The target is histone H1 from Agaricomycetidae.

Target sequence: MTAPKKNSATTSKAKTTSGKSHAASHPSWIDMIKECIASHPDDARTGVSRPAIKKFVESKYKIDVNASTNSQLNRAITSGSEKKIFVLPKGPSGKVKLAPKVSHDAAKEVSR

Starting binder sequence: NDEEEAALIALMPERGEIYGKIQNRFWEIEDRLDDRLSDRNARLLYRTYDRTMRIIRRIIFAPQ

Folding the sequences together gives this model.
């Protein structure tokens, strides 16, 4: 009489892939903000506001809007501005535009 | 500072919700005023918001 060696795990419930945010598949906040600006051409001249961005992402990506997402939105705006993706012409708390490709300004302060 | 703010919101979620509601109301007011103000006055409004919210954050998340 020997012990059987068959140890196949046959009853494990393997439905672990529940709907995580990976399944919701939203882009980075910077990319969502860019998409929002592109979707609002009437605001392209003045910029889009933070309420407009929040409404866009809630509607399209079903992201819950709350104080935590307010912080994520602000971090993305700051990071995108540092990377020259966004411009905030009226300051860091103002509306957000896509950075233009341009310039005719010869600012020599940045040399060194 | 955004990291410190996020940590406070996670540590005190009920206070974070109050803070977020205040942020939302200011952002909505600023959005409606921005295109009715001169650029100079709009920048003043946004700077005033920044100073006010720093004080409000300190009050809302103060230790008891």

All structures and binding outcomes here are computed predictions, with no measured affinities behind them.

## E3L

The binder's Glu3, on helix 1, only grazes the target's Arg75. Suppose E3L were present: would the predicted binding be poorer?

No, it is predicted to be better, and this mutant becomes the best design so far. Leu3 also just grazes Arg75, while the binder's Asp35 gains a salt bridge to the target's Lys95. That distant pairing may help, but the contacts at position 3 explain little.

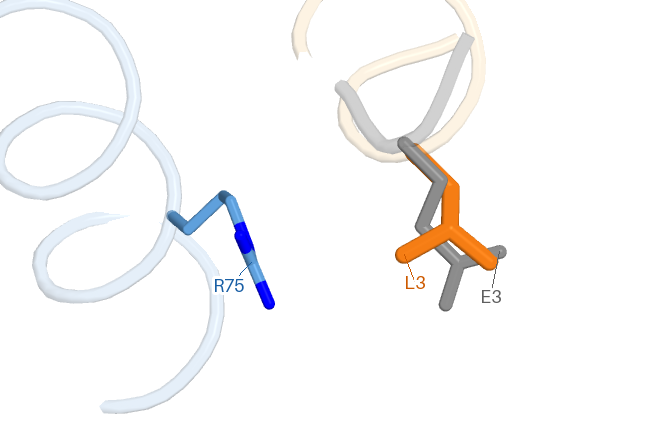
E3L beside the target's Arg75, with the old side chain gray, the new one orange and target residues blue. Throughout, dashed lines are the polar contacts of just the one model drawn; a bond that most other predictions lack is treated as absent in the text.

## L3E and R57M

L3E restores the binder's original glutamate near the target's Arg75, and R57M replaces a helix 3 arginine with no lasting target contact. How well does this mutant bind?

Probably better than before, so it becomes the best design so far. Glu3 brushes Arg75, and Met57 stays clear of the target. R57M is now the only difference from the start and accounts for the net gain, perhaps because shedding positive charge suits a target rich in lysine and arginine.

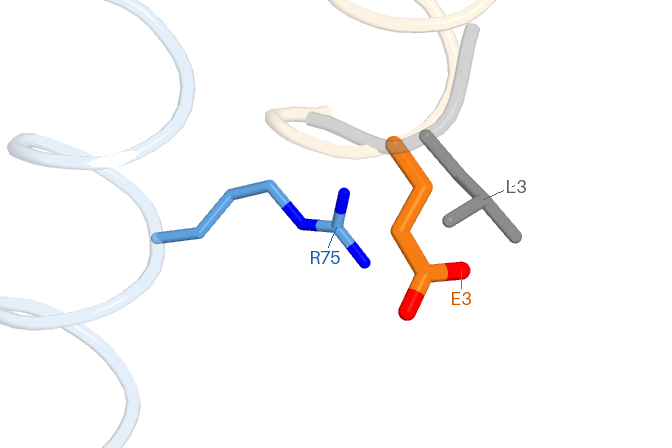
L3E next to the target's Arg75.

## I9V

On helix 1, the binder's Ile9 rests against the target's Ala67. Is I9V deleterious to binding?

Yes, the prediction is that it is, and the mutation is dropped. Val9 still reaches Ala67, but with one carbon fewer it probably fills this small nonpolar contact less snugly.

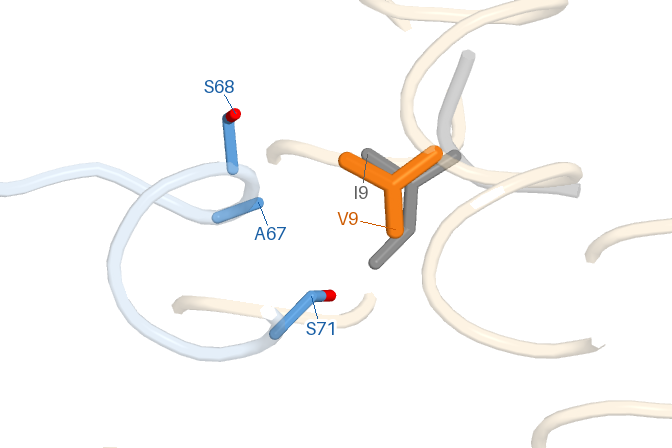
I9V with the target's Ala67, Ser68 and Ser71.

## Y46Q

The binder's Tyr46, on helix 3, lies against a target loop at Lys90, Ser93 and Gly94. Is Y46Q likely to gain or lose affinity?

It is predicted to lose a great deal and is not kept. Gln46 shifts to the target's Gly91, Pro92 and Ser93, hydrogen bonding to the last. The target's Lys90 loses its salt bridge with the binder's Asp34 and its packing with the binder's Arg43. The new hydrogen bonds apparently cannot replace a broad ring against this loop.

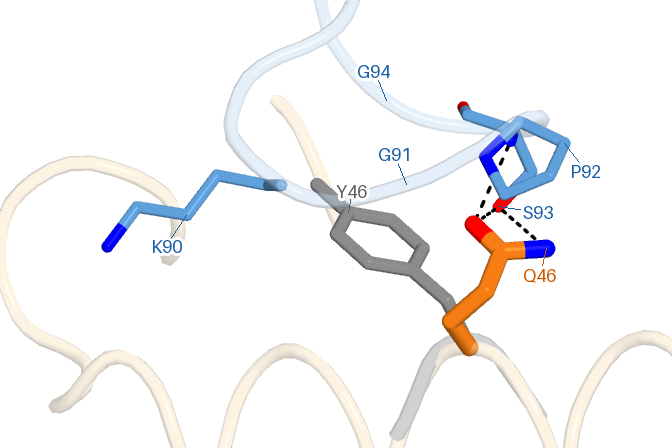
Y46Q with the target's Lys90 through Gly94, the old binder laid onto the new pose.

## G20A and L44R

The binder's Gly20, on helix 2, hardly meets the target's Ala67 and Asn70, and its Leu44, on helix 3, has no regular target contact. With G20A and L44R, would it be a poorer binder?

Yes, a much poorer one in the prediction, so the pair is discarded. The binder's Ala20 and Glu17 now meet the target's Ala67, and its Ala6 meets Arg75, but its Glu28 leaves the target's Pro51. Arg44 makes no stable contact. Its positive charge, or the loss of leucine's support within the fold, could be the cost, though this mutant cannot separate the two mutations.

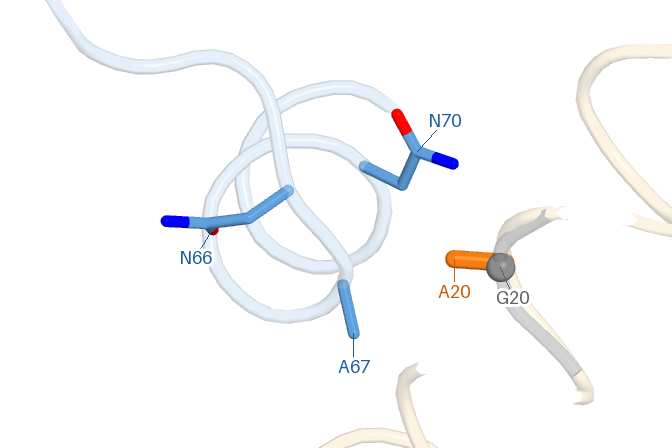
G20A with the target's Asn66, Ala67 and Asn70.

## G20E and Y46M

The binder's Gly20 skims the target's Ala67 and Asn70, while its Tyr46 covers Lys90, Ser93 and Gly94. After G20E and Y46M, how well does it bind?

Far less well, by prediction, and neither mutation stays. Glu20 packs against the target's Asn66 and Ala67 and hydrogen bonds to the Ala67 backbone. Met46 holds only Ser93, and the binder's Glu28 loses the target's Pro51. Given Y46Q, the missing ring is a plausible cause, although Glu20 may contribute.

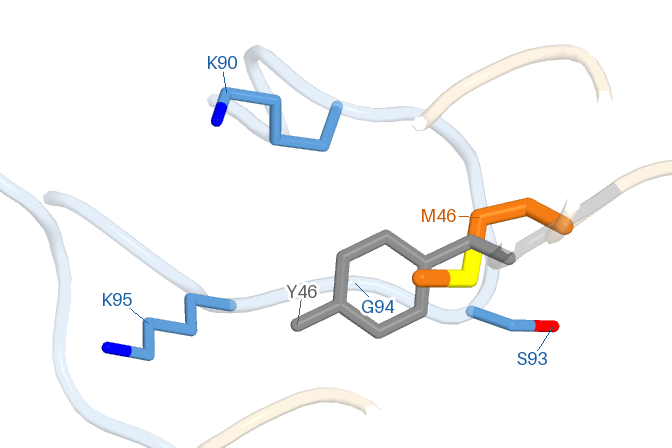
Y46M with the target's Lys90, Ser93, Gly94 and Lys95.

## E5Q and D34E

The binder's Glu5, on helix 1, lightly touches the target's Ser71 and Asn74. Its Asp34, on helix 2, forms salt bridges with the target's Lys90 and Lys95. Are E5Q and D34E together deleterious?

Yes, severely so in the model, and both are left behind. Gln5 hydrogen bonds to Ser71. Glu34 touches both lysines but bridges only to Lys90, and the binder's Glu28 comes off the target's Pro51. The longer acid may sit badly between the lysines, though E5Q also removes a negative charge.

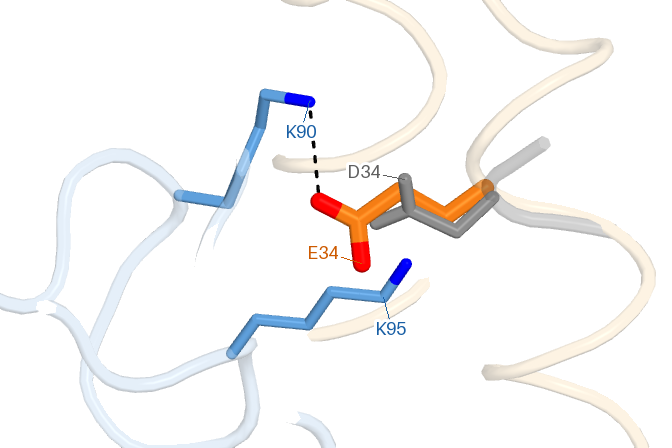
D34E with the target's Lys90 and Lys95.

## D2S and E5D

On helix 1, the binder's Asp2 packs against the target's Asn74 and Arg75 and hydrogen bonds to Thr78, while its Glu5 skims Ser71 and Asn74. Should D2S with E5D gain or lose affinity?

A loss is expected, so the design stays as it was. Ser2 keeps only Arg75, and Asp5 has no persistent contact. The binder's Trp27 picks up the target's Leu73, but the shorter side chains probably loosen the hold of helix 1.

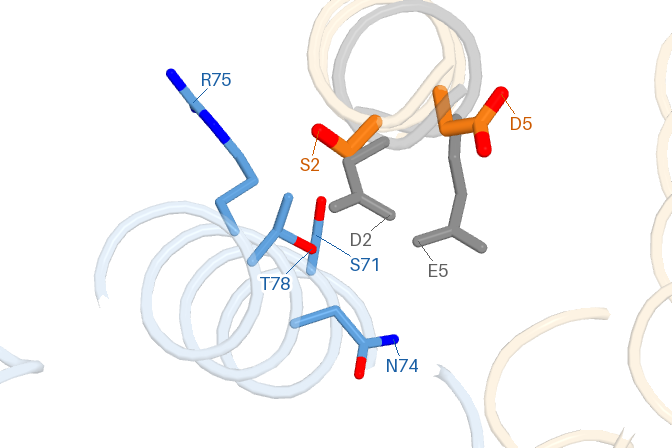
D2S and E5D with the target's Ser71, Asn74, Arg75 and Thr78.

## N24Q and R43W

The binder's Asn24, on helix 2, hydrogen bonds to the target's Lys54 and Asn70, and its Arg43, on helix 3, leans on the target's Lys90. Suppose N24Q and R43W were present: would binding be poorer?

Yes, it is predicted to be far poorer, and the mutant is set aside. The model finds no reliable arrangement for the complex, so new contacts cannot be read. A longer amide might misplace the hydrogen bonds, or tryptophan might crowd the loop.

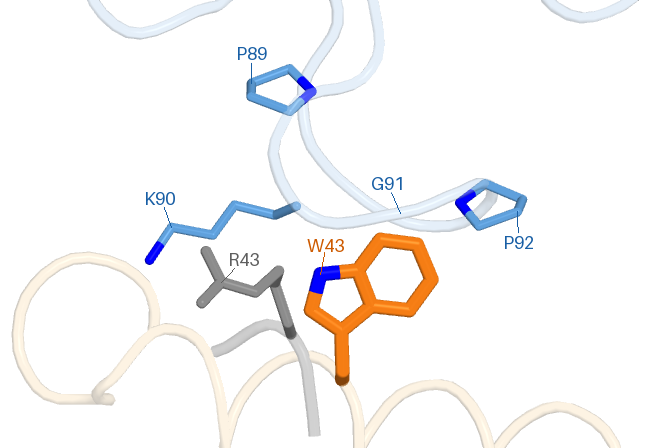
R43W with the target's Pro89, Lys90, Gly91 and Pro92.

## Y46H and Y49H

The binder's Tyr46 spans the target's Lys90, Ser93 and Gly94, and Tyr49, a turn along helix 3, also touches Ser93. After Y46H and Y49H, how well does it bind?

Probably less well, so both tyrosines remain. His46 keeps the old partners, adds Gly91 and hydrogen bonds to Ser93, which His49 still touches. Despite further gains along this loop, the binder's Asp34 loses its bridge to the target's Lys90, and packing on the target's Ser49 and Pro51 is reduced. The drop is milder than with Gln46 or Met46, suggesting that a smaller ring partly substitutes for tyrosine.

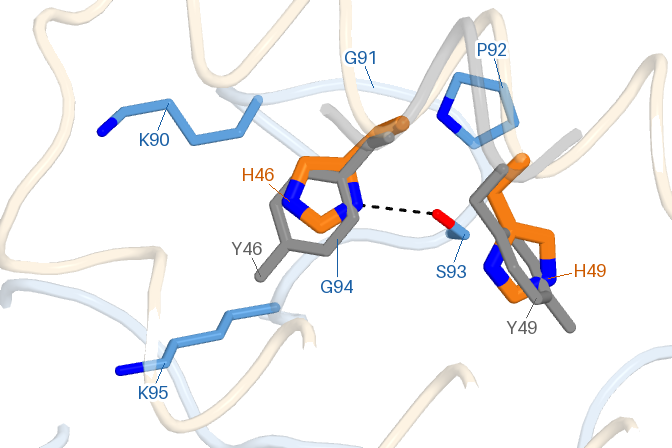
Y46H and Y49H with the target's Lys90 through Lys95.

## D34N

The binder's Asp34 pairs with both Lys90 and Lys95 of the target. Is D34N deleterious to binding?

Yes, it is predicted to be highly deleterious, and Asp34 stays. Asn34 merely packs against Lys90, with neither salt bridge. The binder's Arg43 and Tyr46 also stop packing on that lysine, and a few contacts gained elsewhere do not compensate. Asparagine is nearly the same size as aspartate, so the charge appears to be what matters.

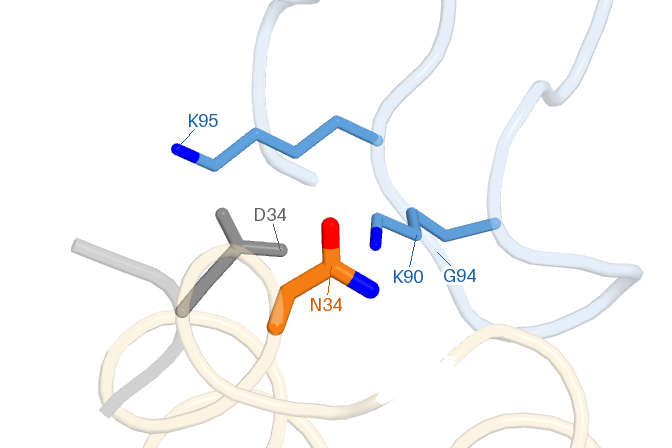
D34N with the target's Lys90, Gly94 and Lys95.

## E30A

The binder's Glu30, on helix 2, makes only glancing contact with the target's Ser93. Is E30A likely to gain or lose affinity?

It is predicted to lose affinity and is not adopted. Ala30 has no consistent target contact. So faint a lost touch explains little, but the glutamate may attract the basic target from a distance.

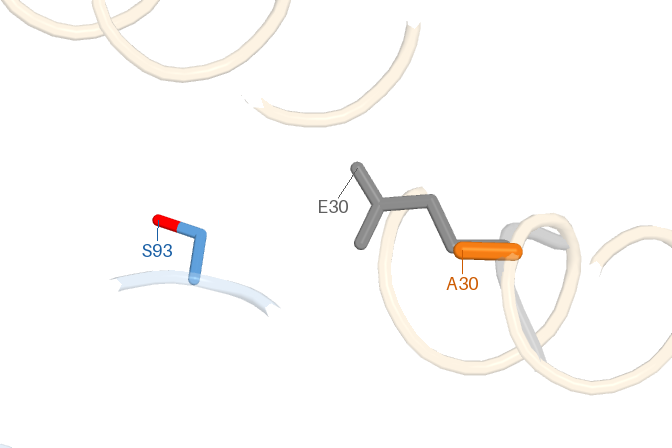
E30A near the target's Ser93.

## G20A and T52I

The binder's Gly20 scarcely reaches the target's Ala67 and Asn70, and its Thr52, on helix 3, has no lasting target contact. With G20A and T52I, would it be a poorer binder?

No, a better one by prediction, and this becomes the best design so far. Ala20 packs against Ala67, as does the binder's Glu17, which also hydrogen bonds to that residue's backbone. Alanine may fill a gap and steady helix 2, while Ile52, still away from the target, may firm up the fold. Neither can be credited alone, but the result points to L44R as the earlier liability.

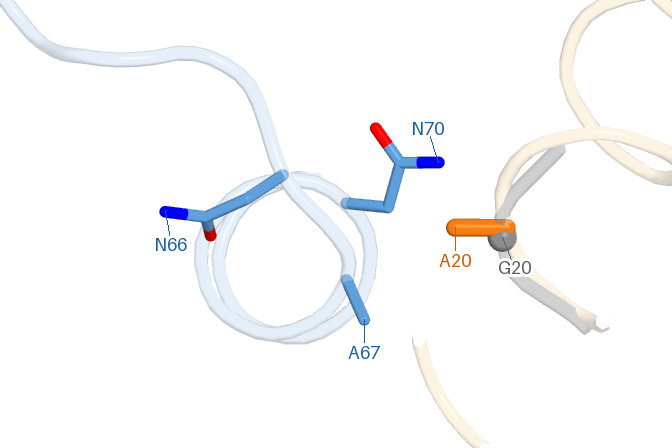
G20A beside the target's Asn66, Ala67 and Asn70.

## A20G and W27K

The binder's Ala20 sits against the target's Ala67. Also on helix 2, its Trp27 nestles among the target's Arg50, Pro51, Lys54, Asn70 and Asn74. After A20G and W27K, how well does it bind?

Much less well, the model predicts, and both mutations are dropped. No trustworthy bound structure emerges. Earlier designs tolerate Gly20, so W27K is the likelier cause: it removes a large ring and puts positive charge beside Arg50 and Lys54.

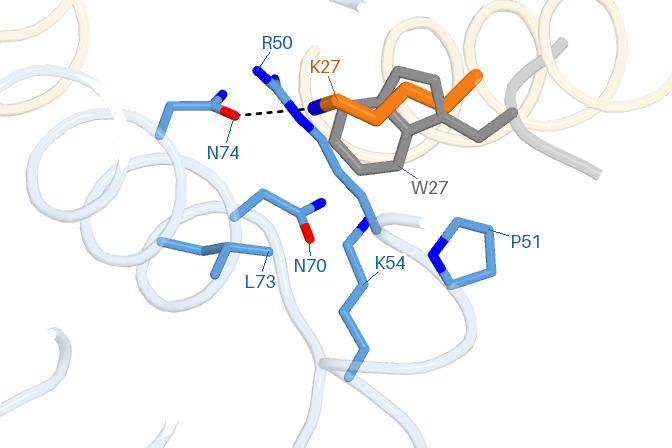
W27K with the target's Arg50, Pro51, Lys54, Asn70, Leu73 and Asn74.

## D2W and D34T

The binder's Asp2 contacts the target's Asn74, Arg75 and Thr78, and its Asp34 bridges Lys90 and Lys95. Are D2W and D34T together deleterious?

Yes, the computed loss is large, and neither is kept. Trp2 packs against Arg75 and Thr78 without the hydrogen bond. Thr34 makes only a backbone hydrogen bond to Lys90. The binder's Glu30 gains a hydrogen bond to the target's Lys95 backbone, but its Asp31 loses the salt bridge there. The missing charge pairs echo D34N, though Trp2 may share the blame.

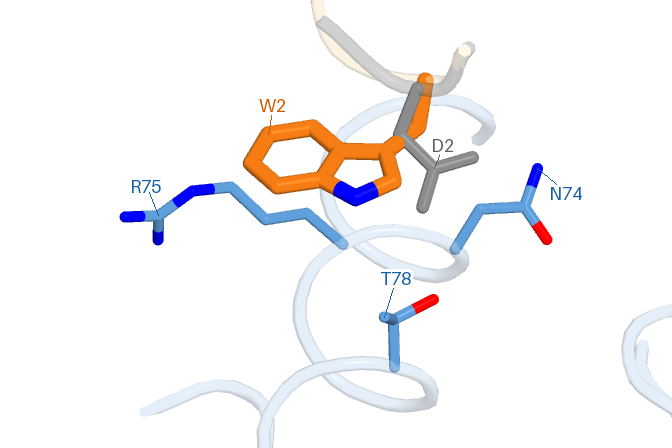
D2W with the target's Asn74, Arg75 and Thr78.

## E28G and A42S

The binder's Glu28, on helix 2, rests on the target's Pro51, and its Ala42, on helix 3, on Lys90. Should E28G with A42S gain or lose affinity?

The prediction is a loss, so the pair is not carried forward. Gly28 hardly reaches Pro51. Ser42 still meets Lys90, but the binder's Asp34 stops packing there and its Asp50 loses a hydrogen bond to the target's Ser93. Glycine may weaken the helix as well as removing a charge, and serine may suit the lysine's nonpolar stem less well.

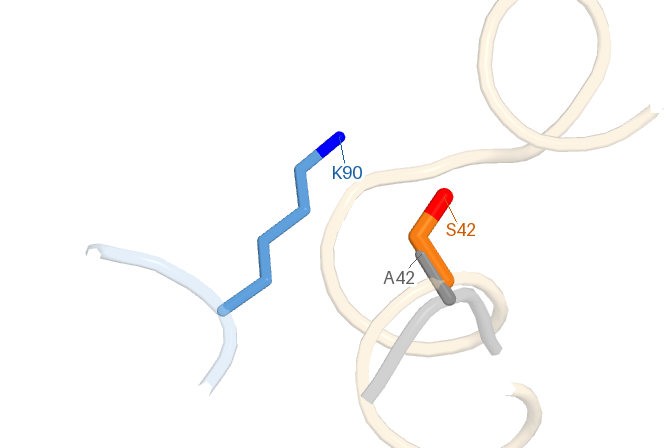
A42S against the target's Lys90.

## A6Q and D31E

The binder's Ala6, on helix 1, grazes the target's Ser71 and Arg75. Its Asp31, on helix 2, hydrogen bonds to the target's Ser49 and forms a salt bridge with Lys95. Suppose A6Q and D31E were present: would binding be poorer?

Yes, far poorer in the prediction, and both are discarded. Gln6 hydrogen bonds to Ser71 and Arg75, but the binder's Asp2 stops packing against Asn74 and Arg75. Glu31 keeps Ser49 and loses the Lys95 bridge. Either longer side chain may disturb a close fit.

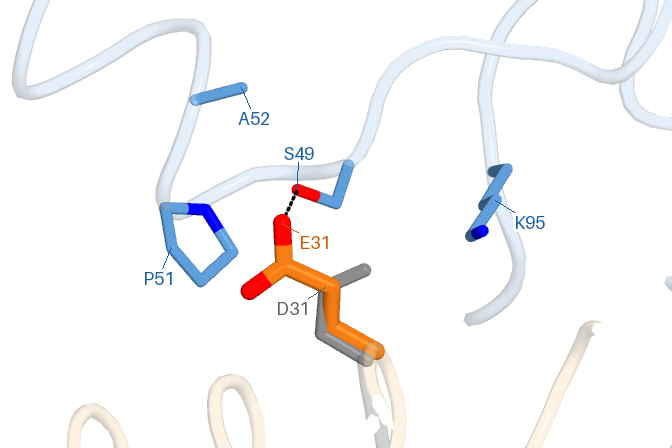
D31E with the target's Ser49, Pro51, Ala52 and Lys95.

## What the predictions favor

The best design overall carries G20A, T52I and R57M. It is predicted to bind far better than the start, with a confidently modelled interface.

Final binder sequence: NDEEEAALIALMPERGEIYAKIQNRFWEIEDRLDDRLSDRNARLLYRTYDRIMRIIMRIIFAPQ

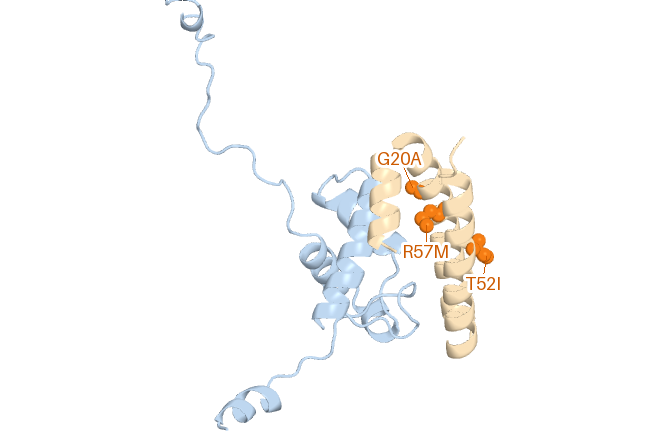
The final complex, with the target pale blue, the binder pale orange and the side chains that differ from the start as orange spheres.

The predictions favor two aromatic anchors on the binder: Trp27 among the target's Arg50, Pro51, Lys54, Asn70 and Asn74, and Tyr46 against its Lys90 to Gly94 loop. They also favor acids around the target's Lys90 and Lys95. The clearest case is the binder's short, charged Asp34, supported by its Asp31, Asp35 and Asp39.

The target's Ala67 suits nonpolar packing from the binder's Ile9 and Ala20. The binder's Gln23 and Asn24 supply amide hydrogen bonds to the target's Asn70, and its Asp2 and Glu3 hold the region around the target's Arg75. Away from the interface, Met57 is favored over arginine, and Ile52 does well alongside Ala20.

The predictions argue against replacing the aromatic anchors, shortening Ile9, neutralizing or lengthening the aspartates that meet the lysines, removing Glu30, or adding positive charge. New hydrogen bonds seem a poor trade when they cost existing packing or salt bridges.